# Reading side-chain swaps in a nanobody against a ketosteroid isomerase-like protein

The target is a ketosteroid isomerase-like protein from Propionibacteriaceae, possibly a single domain of it, and the binder is a 112-residue nanobody. All structures and outcomes here are computer predictions, unconfirmed by experiment.

Target sequence: MSDAEDVLAAARRRAEALSTGDADGLRASMHEECRWTSFAGLVLDRDDYIRRNTTTVGWAAQEIVQPLIRVIGDCAVLTGTVIDIVAGAGGEPEEFRLLITMTWIRDSGRWRLLAGHAGPRLRAAAED

Starting nanobody: EVQLVESGGGLVQAGGSLRLSCVASGITLSPIYNAWYRQPPGNERDWVATIIYDKLYYADSVKGRFTVSRDNAKNTLYLQMNSLEPEDTATYYCWDRDNKIWGQGTLVTVSS

Co-folded model of the target and the binder:
């Protein structure tokens, strides 16, 4: 399995951890110094990210669409689109499309998220 | 052509149960995202239940009484409705997200 395939697998394990509210899985996927910039412009450290995404945001699923992965040594950059499916105010799941950039670092033989940046939520893919 | 066909509606007394089916023909049901909606007489269409992969979501008004499920081998989405109330009277529609299609609906009437 290539390094790019390993990074994609790590990104998909993170998406599954979001969808299941798995705080331990999120922590395992993220470097202790990770910084995440949300679609709303909030900059979160690892603990704040995990708390928010396992207690406040009602995750149903995240789909990673056509990711592009560049690996240079122990660093990898994943860019692409995600479709976030989260519970709305009335409990009905809502879909949001976002462009993302994630930086992964190989640390002790594992790929861990070091930084992430979500762009703003785009309009629904009405043209699809 | 491609369509979703709901069945299983009818007249039932309050407290009763019905099982609705939504069979896809001409396509395969999304293995990911399907939903049920309902339109009470003279009212807007309301969300009822959603299944995303193996996760189930329900409107507050039906929690604990309704169960959504999907049988991929039969290409069918189900809605089990228990403890029916007169307020559940509506035409029930299924929705497939991947094909972006609605069914034609099945009428459920709950008498007091």
């Amino acid at each position: 399995m290539s390094d790019a395939e390993d990074v994609l697998a790590a990104a998909r394990r993170r998406a599954e951890a979001l969808s299941t509210g798995d705080a331990d899985g999120l922590r395992a996927s993220m470097h202790e110094e990770c910084r995440w910039t949300s679609f709303a412009g909030l900059v979160l450290d690892r603990d704040d990210y995990i708390r928010r995404n396992t207690t406040t945001v009602g995750w149903a699923a995240q789909e990673i669409v056509q990711p592009l992965i560049r690996v240079i040594g122990d660093c990898a950059v994943l860019t692409g689109t995600v479709i976030d499916i989260v519970a709305g105010a009335g409990g009905e799941p809502e879909e949001f499309r976002l462009l993302i950039t994630m930086t992964w670092i190989r640390d002790s033989g594992r790929w861990r998220l070091l930084a992430g940046h979500a762009g703003p939520r785009l309009r629904a893919a009405a043209e699809d | 052509e491609v369509q979703l066909v709901e069945s299983g509606g009818g007249l039932v007394q309050a407290g009763g149960s019905l099982r609705l089916s939504c069979v896809a023909s001409g396509i395969t049901l999304s293995p990911i995202y399907n939903a049920w909606y309902r339109q009470p007489p003279g009212n807007e269409r309301d969300w009822v239940a959603t299944i995303i992969y193996d996760k189930l979501y329900y409107a507050d008004s039906v929690k604990g009484r309704f169960t959504v499920s999907r049988d991929n081998a039969k290409n069918t989405l189900y809605l089990q409705m228990n403890s029916l109330e007169p307020e559940d009277t509506a035409t029930y529609y299924c929705w497939d997200r991947d094909n972006k299609i609605w069914g034609q609906g099945t009428l459920v009437t709950v008498s007091s």

Numbering runs sequentially along each chain rather than following an antibody scheme. Target residues are identified as such; all others belong to the nanobody.

The starting design sits mainly against the target's strands. In CDR1, Tyr33 lies on target Ile85. In the framework, Tyr37 hydrogen-bonds to target Glu92, and Trp47 covers target Gly91, Glu92 and Pro93. In CDR2, Thr50, Ile52 and Tyr57 surround target Pro93, the latter two also meeting target Ala60, while Lys55 hydrogen-bonds to the target backbone at Ser19 and Trp59. In CDR3, Arg97 forms salt bridges with target Glu63 and Glu95.

Each design is built on and compared with the template, meaning the best design so far.

## Design 1

Problem: Would you keep or drop the variant with Thr50→Leu and Arg97→Lys?

Solution: Drop it; predicted binding suffers badly. The model finds no reliable placement, so the new contacts are unknown. Leucine may crowd target Pro93, and lysine may span the two target glutamates less well than arginine's broad guanidinium group. Either swap could be responsible.

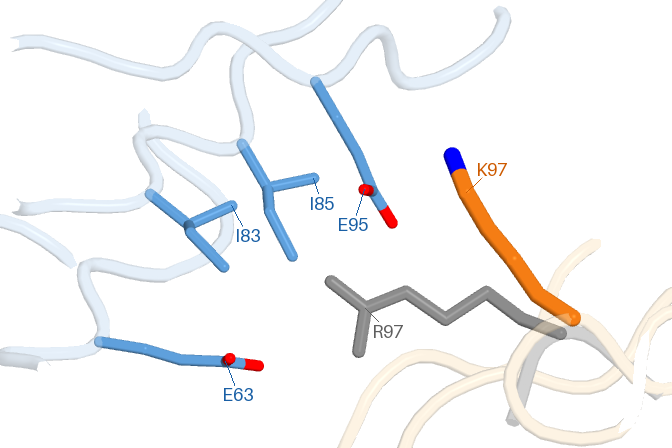
Arg97→Lys, overlaid on the template's pose near target Glu63 and Glu95, with the old side chain gray, the new one orange and target residues blue. In every panel, a dashed line is a polar contact in that particular model; the discussion ignores those that don't recur across predictions.

## Design 2

Problem: What verdict would you give Tyr53→Leu with Lys55→Met?

Solution: Strongly unfavourable; predicted binding falls steeply, and the pose becomes uncertain. In the template, Tyr53 only grazes target Ala61, whereas Lys55 donates hydrogen bonds to the target backbone. Methionine's side chain cannot do that, a plausible cause, although the two swaps are not separated.

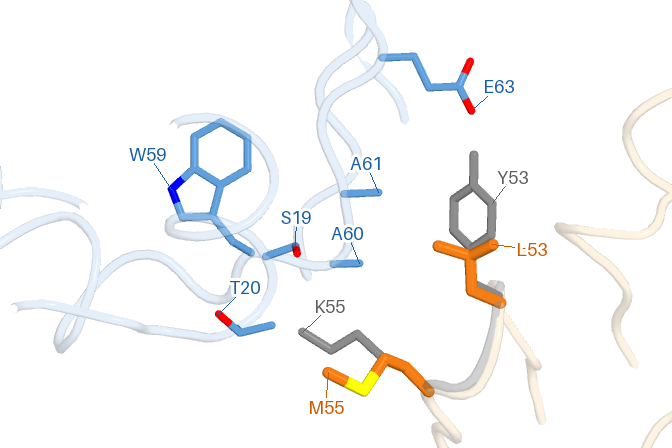
Lys55→Met and Tyr53→Leu, overlaid on the template's pose near target Ser19, Trp59 and Ala61.

## Design 3

Problem: Would you expect Ile52→Val to loosen the nanobody's hold?

Solution: No, the predicted hold tightens. Valine keeps target Ala60 and Pro93 and adds target Ile85. Tyr33 also settles against target Pro93 and hydrogen-bonds to its backbone. Removing one methylene apparently lets the surfaces nest more closely. This design becomes the template.

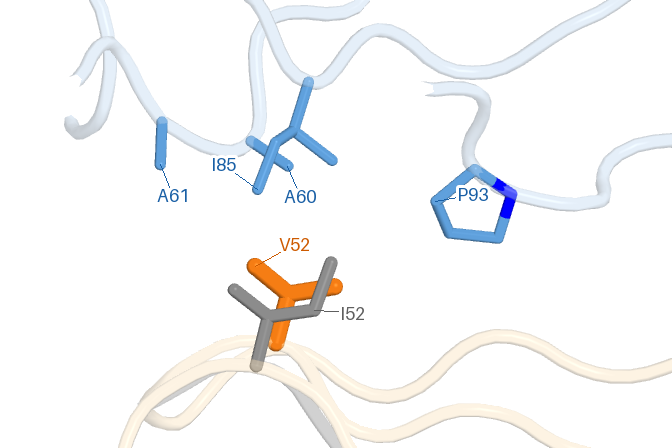
Ile52→Val among target Ala60, Ile85 and Pro93.

## Design 4

Problem: Does Tyr57→Trp help, hurt or do neither?

Solution: It is predicted to be about neutral. The larger ring retains target Ala60 and Pro93 and also reaches target Trp59 and Ala87. The site evidently has room, but the extra contact brings no clear benefit, and Tyr57 stays.

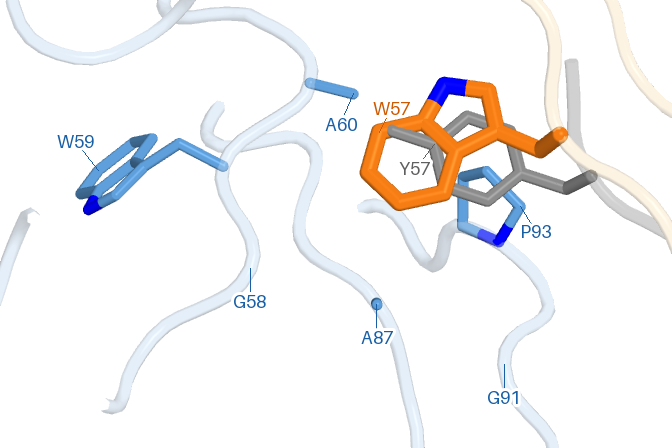
Tyr57→Trp beside target Trp59, Ala60, Ala87 and Pro93.

## Design 5

Problem: In your view, is Tyr33→Asn with Arg97→Phe a gain or a loss?

Solution: Seemingly a large loss in predicted binding, with no dependable pose. Asparagine replaces a ring lying on target Ile85 and Pro93 with a small polar group. Phenylalanine cannot form arginine's salt bridges to target Glu63 and Glu95. Both changes could plausibly do harm.

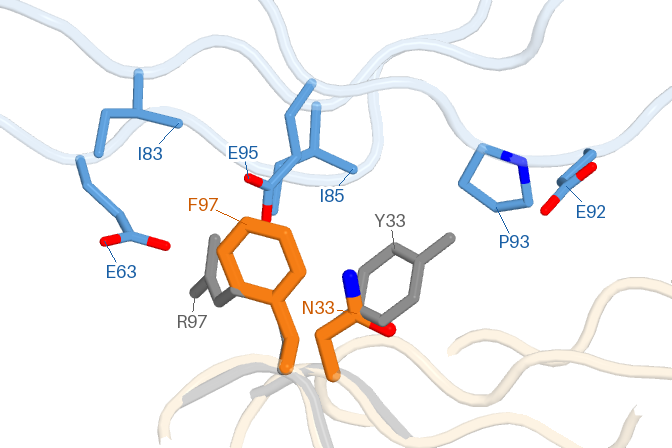
Tyr33→Asn and Arg97→Phe, overlaid on the template's pose near target Glu63, Ile85, Pro93 and Glu95.

## Design 6

Problem: Could you check whether Asp54→Leu gives the target a stronger partner?

Solution: No, a weaker one in the prediction. Neither residue at this CDR2 position touches the target consistently, so contacts do not explain the result. Aspartate often stabilises turns and may help shape this loop.

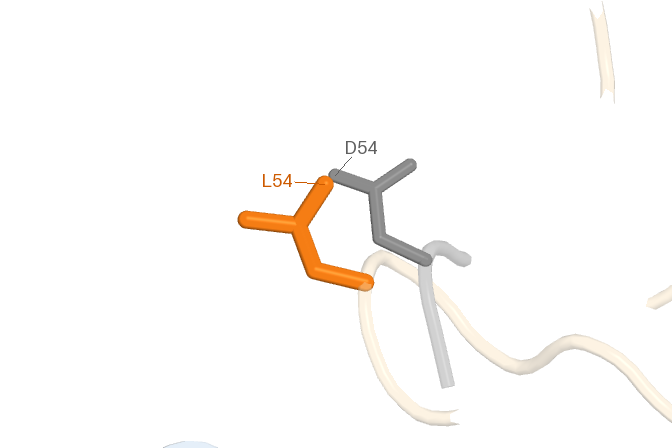
Asp54→Leu, with no target residue close enough to be drawn.

## Design 7

Problem: Would you keep or drop Ile32→Leu with Tyr57→His?

Solution: Drop it; predicted binding suffers. In CDR1, Leu32 presses on target Glu63 and Ile85, which isoleucine only brushes. His57, however, loses target Ala60 and keeps only target Pro93. Its smaller, more polar ring may cover this nonpolar patch poorly, though the swap is not tested alone.

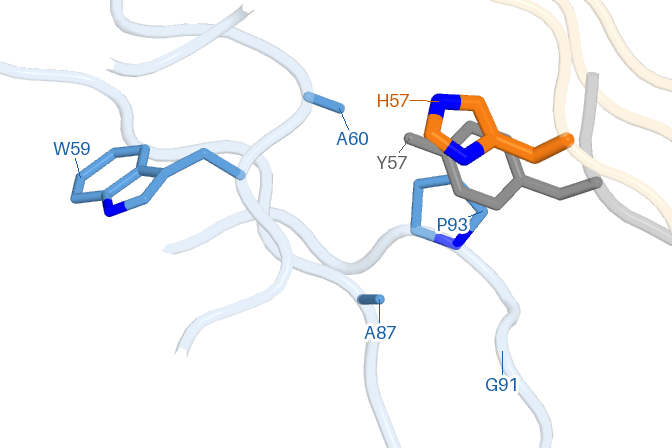
Tyr57→His near target Ala60 and Pro93.

## Design 8

Problem: What is your verdict on Tyr53→Met with Tyr57→Pro?

Solution: Unfavourable; predicted binding goes down. Met53 maintains the contact with target Ala61, but Pro57 gives up target Ala60. Val52 loses target Pro93, Tyr33 loses its hydrogen bond, and Asp98 comes close to the similarly charged target Glu63. These scattered changes suggest a shifted fit, which either swap could cause.

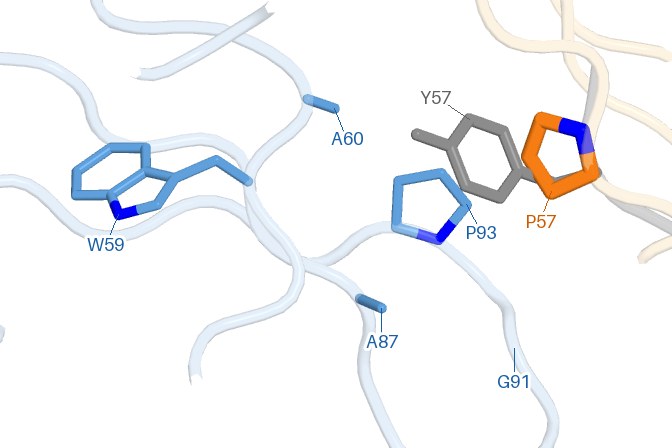
Tyr57→Pro near target Ala60 and Pro93.

## Design 9

Problem: Would you expect Ser30→Gly with Tyr57→Phe to loosen the hold?

Solution: No, the model has it tightening. Phe57 keeps target Ala60 and Pro93 and adds target Ala87; a ring without a hydroxyl plausibly suits these nonpolar neighbours. Position 30 in CDR1 makes no lasting contact before or after, but glycine could alter the loop, so the credit remains unassigned. Both swaps enter the template.

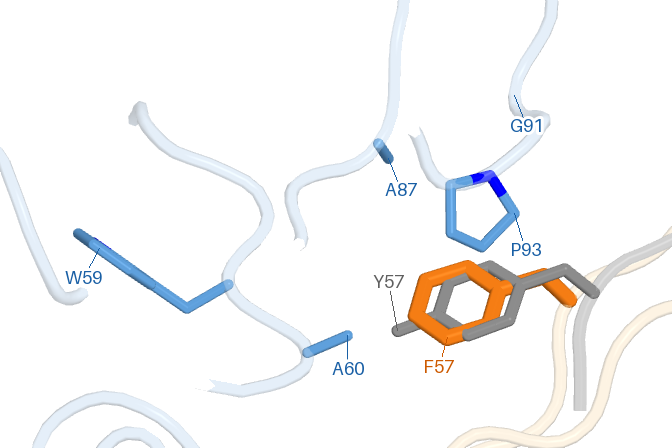
Tyr57→Phe beside target Ala60, Ala87 and Pro93.

## Design 10

Problem: How would you rate Phe57→Val: helpful, harmful or neutral?

Solution: Harmful to predicted binding. Valine touches target Pro93 but falls short of target Ala60 and Ala87. This single swap suggests that position 57 needs reach as well as hydrophobicity.

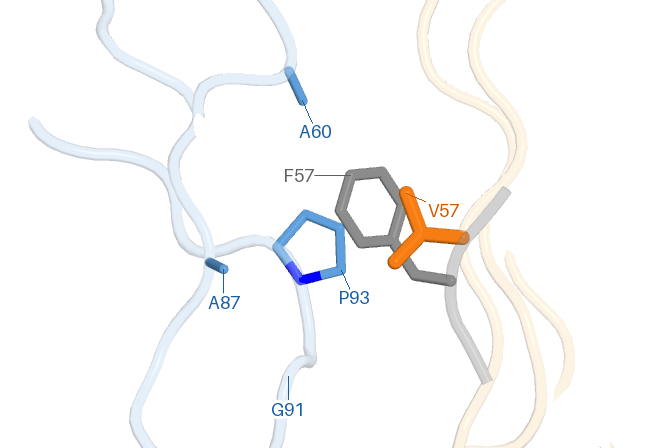
Phe57→Val near target Ala60, Ala87 and Pro93.

## Design 11

Problem: Would you call Tyr33→Phe a gain or a loss?

Solution: Seemingly neither; the prediction is a wash. The ring still rests on target Ile85 and Pro93, while the hydrogen bond to the target backbone disappears. That bond appears dispensable, perhaps because it barely repays the cost of taking the hydroxyl out of water. The template keeps Tyr33.

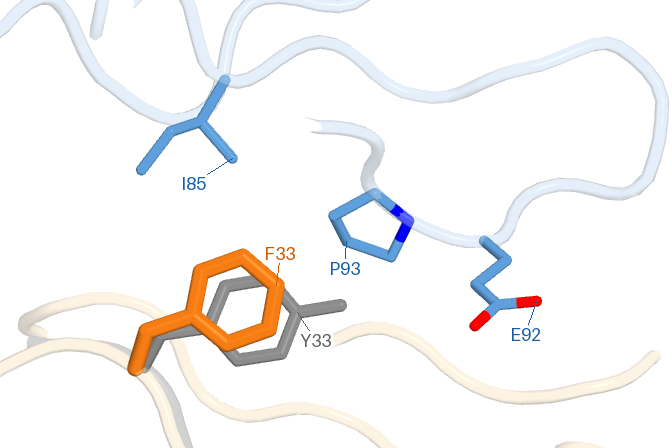
Tyr33→Phe beside target Ile85 and Pro93.

## Design 12

Problem: Does Lys55→Tyr with Phe57→Ser give the target a stronger partner?

Solution: No, a far weaker one by prediction, which the model cannot place with confidence. The swaps remove both the amine that bonds to the backbone of target Trp59 and the ring covering target Ala60, Ala87 and Pro93. CDR2 may lose two supports at once.

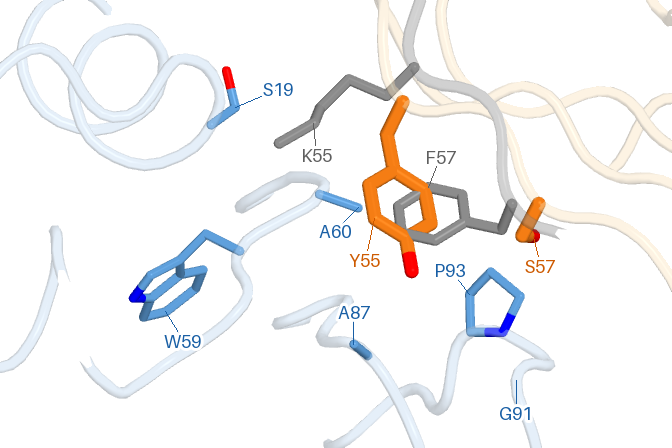
Lys55→Tyr and Phe57→Ser near target Ser19, Trp59, Ala60 and Pro93.

## Design 13

Problem: Would you keep or drop Ile32→Leu with Thr50→Ser?

Solution: Either way; predicted binding hardly shifts. Leu32 makes firmer contact with target Ile85, serine preserves threonine's contact with target Pro93, and Tyr53 gains a hydrogen bond to target Glu63. Both swaps seem tolerated, unless their effects cancel, which points tentatively to His57 as the trouble in design 7. The template is unchanged.

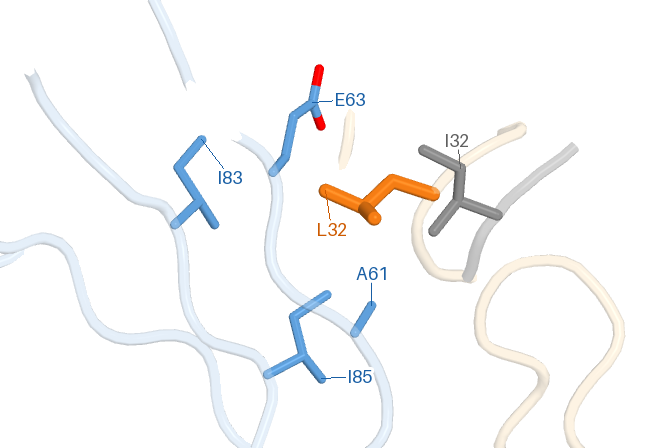
Ile32→Leu near target Glu63 and Ile85.

## Design 14

Problem: What verdict would you give Tyr53→Ile with Phe57→Leu?

Solution: Unfavourable; predicted binding declines. Ile53 only skims target Ala61, and Leu57 keeps just target Pro93. Ile32 gains contact with target Glu63, but Val52 slips off target Pro93 and Tyr33 loses its hydrogen bond. The result fits a need for a broad ring at 57, though Ile53 may contribute.

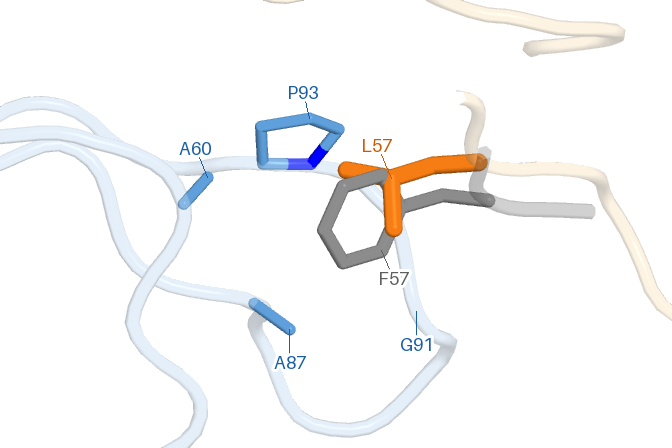
Phe57→Leu near target Ala60, Ala87 and Pro93.

## Design 15

Problem: Would you expect Val52→Ile to loosen the hold?

Solution: Yes, the predicted hold loosens. Position 52 loses target Ile85, and Tyr33 loses both its packing and its hydrogen bond at target Pro93. This mirrors design 3 and strengthens the inference that the extra methylene holds the surfaces apart.

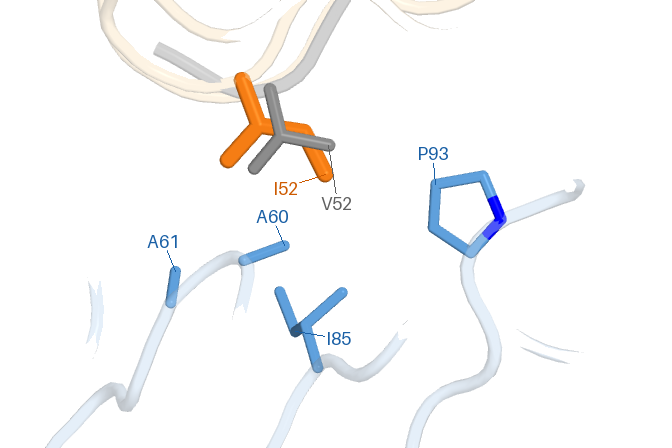
Val52→Ile among target Ala60, Ile85 and Pro93.

## Design 16

Problem: Does Tyr33→Leu help, hurt or do neither?

Solution: Neither; predicted binding is about level. Leucine drops the hydrogen bond and only lightly meets target Ile85, Pro93 and Glu95. Ile32 now leans on target Glu63, possibly compensating. A ring at 33 seems optional, though the template retains Tyr33.

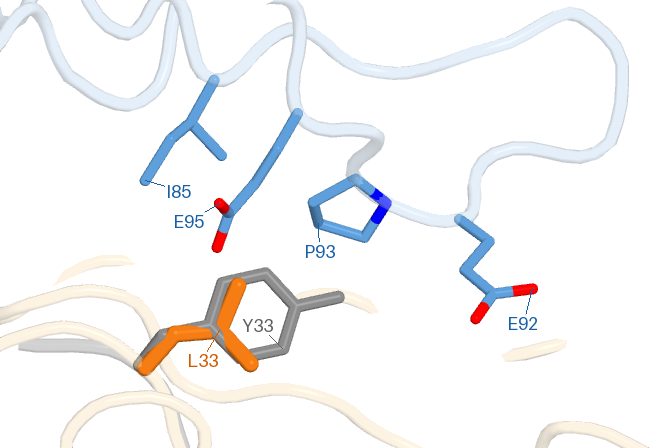
Tyr33→Leu near target Ile85, Pro93 and Glu95.

## Design 17

Problem: Is Ile32→Val with Tyr33→Phe a gain or a loss, in your view?

Solution: Seemingly a gain in predicted binding. Val32 grazes target Glu63 and no longer touches target Ile85, while Phe33 stays on target Ile85 and Pro93 without tyrosine's hydrogen bond. Tyr53 now hydrogen-bonds to target Glu63. Since Phe33 alone is neutral, Val32 probably makes the difference, by itself or in combination. The new bond is an incomplete explanation, because design 13 has it without improving. Both swaps join the template.

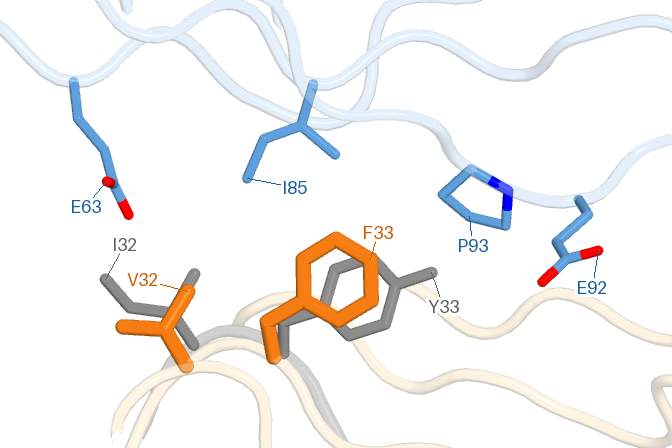
Tyr33→Phe and Ile32→Val near target Glu63, Ile85 and Pro93.

## Design 18

Problem: Could you check whether Val32→Ile with Phe57→Tyr gives the target a stronger partner?

Solution: No, it is predicted to be weaker. Ile32 brushes target Glu63 much as valine does, but Tyr53 loses its hydrogen bond there. Tyr57 reaches target Ala87, which Phe57 misses in this template, so that contact alone does not mark a better design. Both swaps undo parts of earlier gains, and their shares are unresolved.

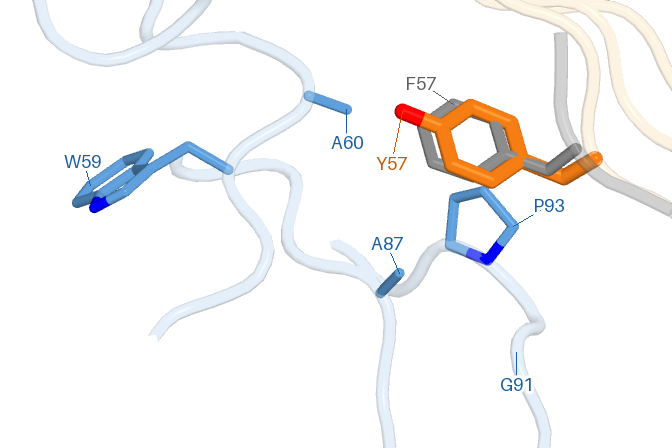
Phe57→Tyr beside target Ala60, Ala87 and Pro93.

## The resulting nanobody

Design 17 is the best overall, carrying Ser30→Gly, Ile32→Val, Tyr33→Phe, Ile52→Val and Tyr57→Phe. Its interface is modelled with confidence, and its predicted binding is far better than the starting design's.

Final sequence: EVQLVESGGGLVQAGGSLRLSCVASGITLGPVFNAWYRQPPGNERDWVATIVYDKLFYADSVKGRFTVSRDNAKNTLYLQMNSLEPEDTATYYCWDRDNKIWGQGTLVTVSS

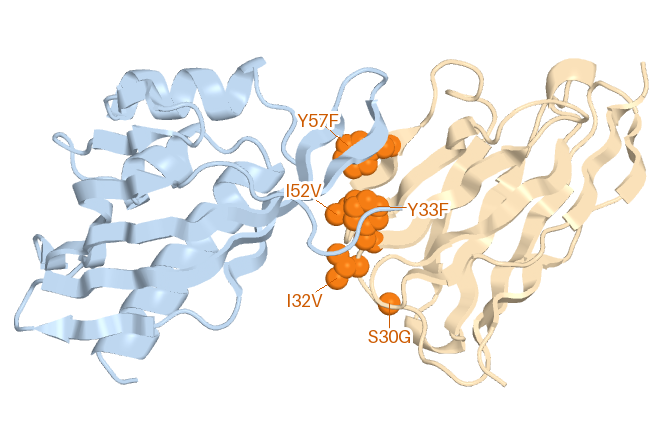
The final complex, with the target pale blue, the nanobody pale orange and side chains that differ from the start as orange spheres.

## What this target wants

The predictions favour a close nonpolar fit over target Ala60, Ile85 and Pro93. They prefer valine to isoleucine at 52 and a large aromatic ring at 57, with phenylalanine in the best design. Position 33 accepts tyrosine, phenylalanine or leucine. Valine appears useful at 32, and small threonine or serine fits at 50.

Around this patch, the predictions favour keeping the polar partners: Arg97 for target Glu63 and Glu95, Lys55 for the target backbone at Ser19 and Trp59, and Tyr53 for target Glu63. Every design replacing one of these fares worse, although each includes a second swap. Framework Tyr37 and Trp47 cover target Gly91 to Pro93 in both the starting and final designs, but are never varied.

The predictions argue against extra bulk at 52, smaller side chains at 57 that leave target Ala60 uncovered, and leucine in place of Asp54, even though that position has no steady contact with the target.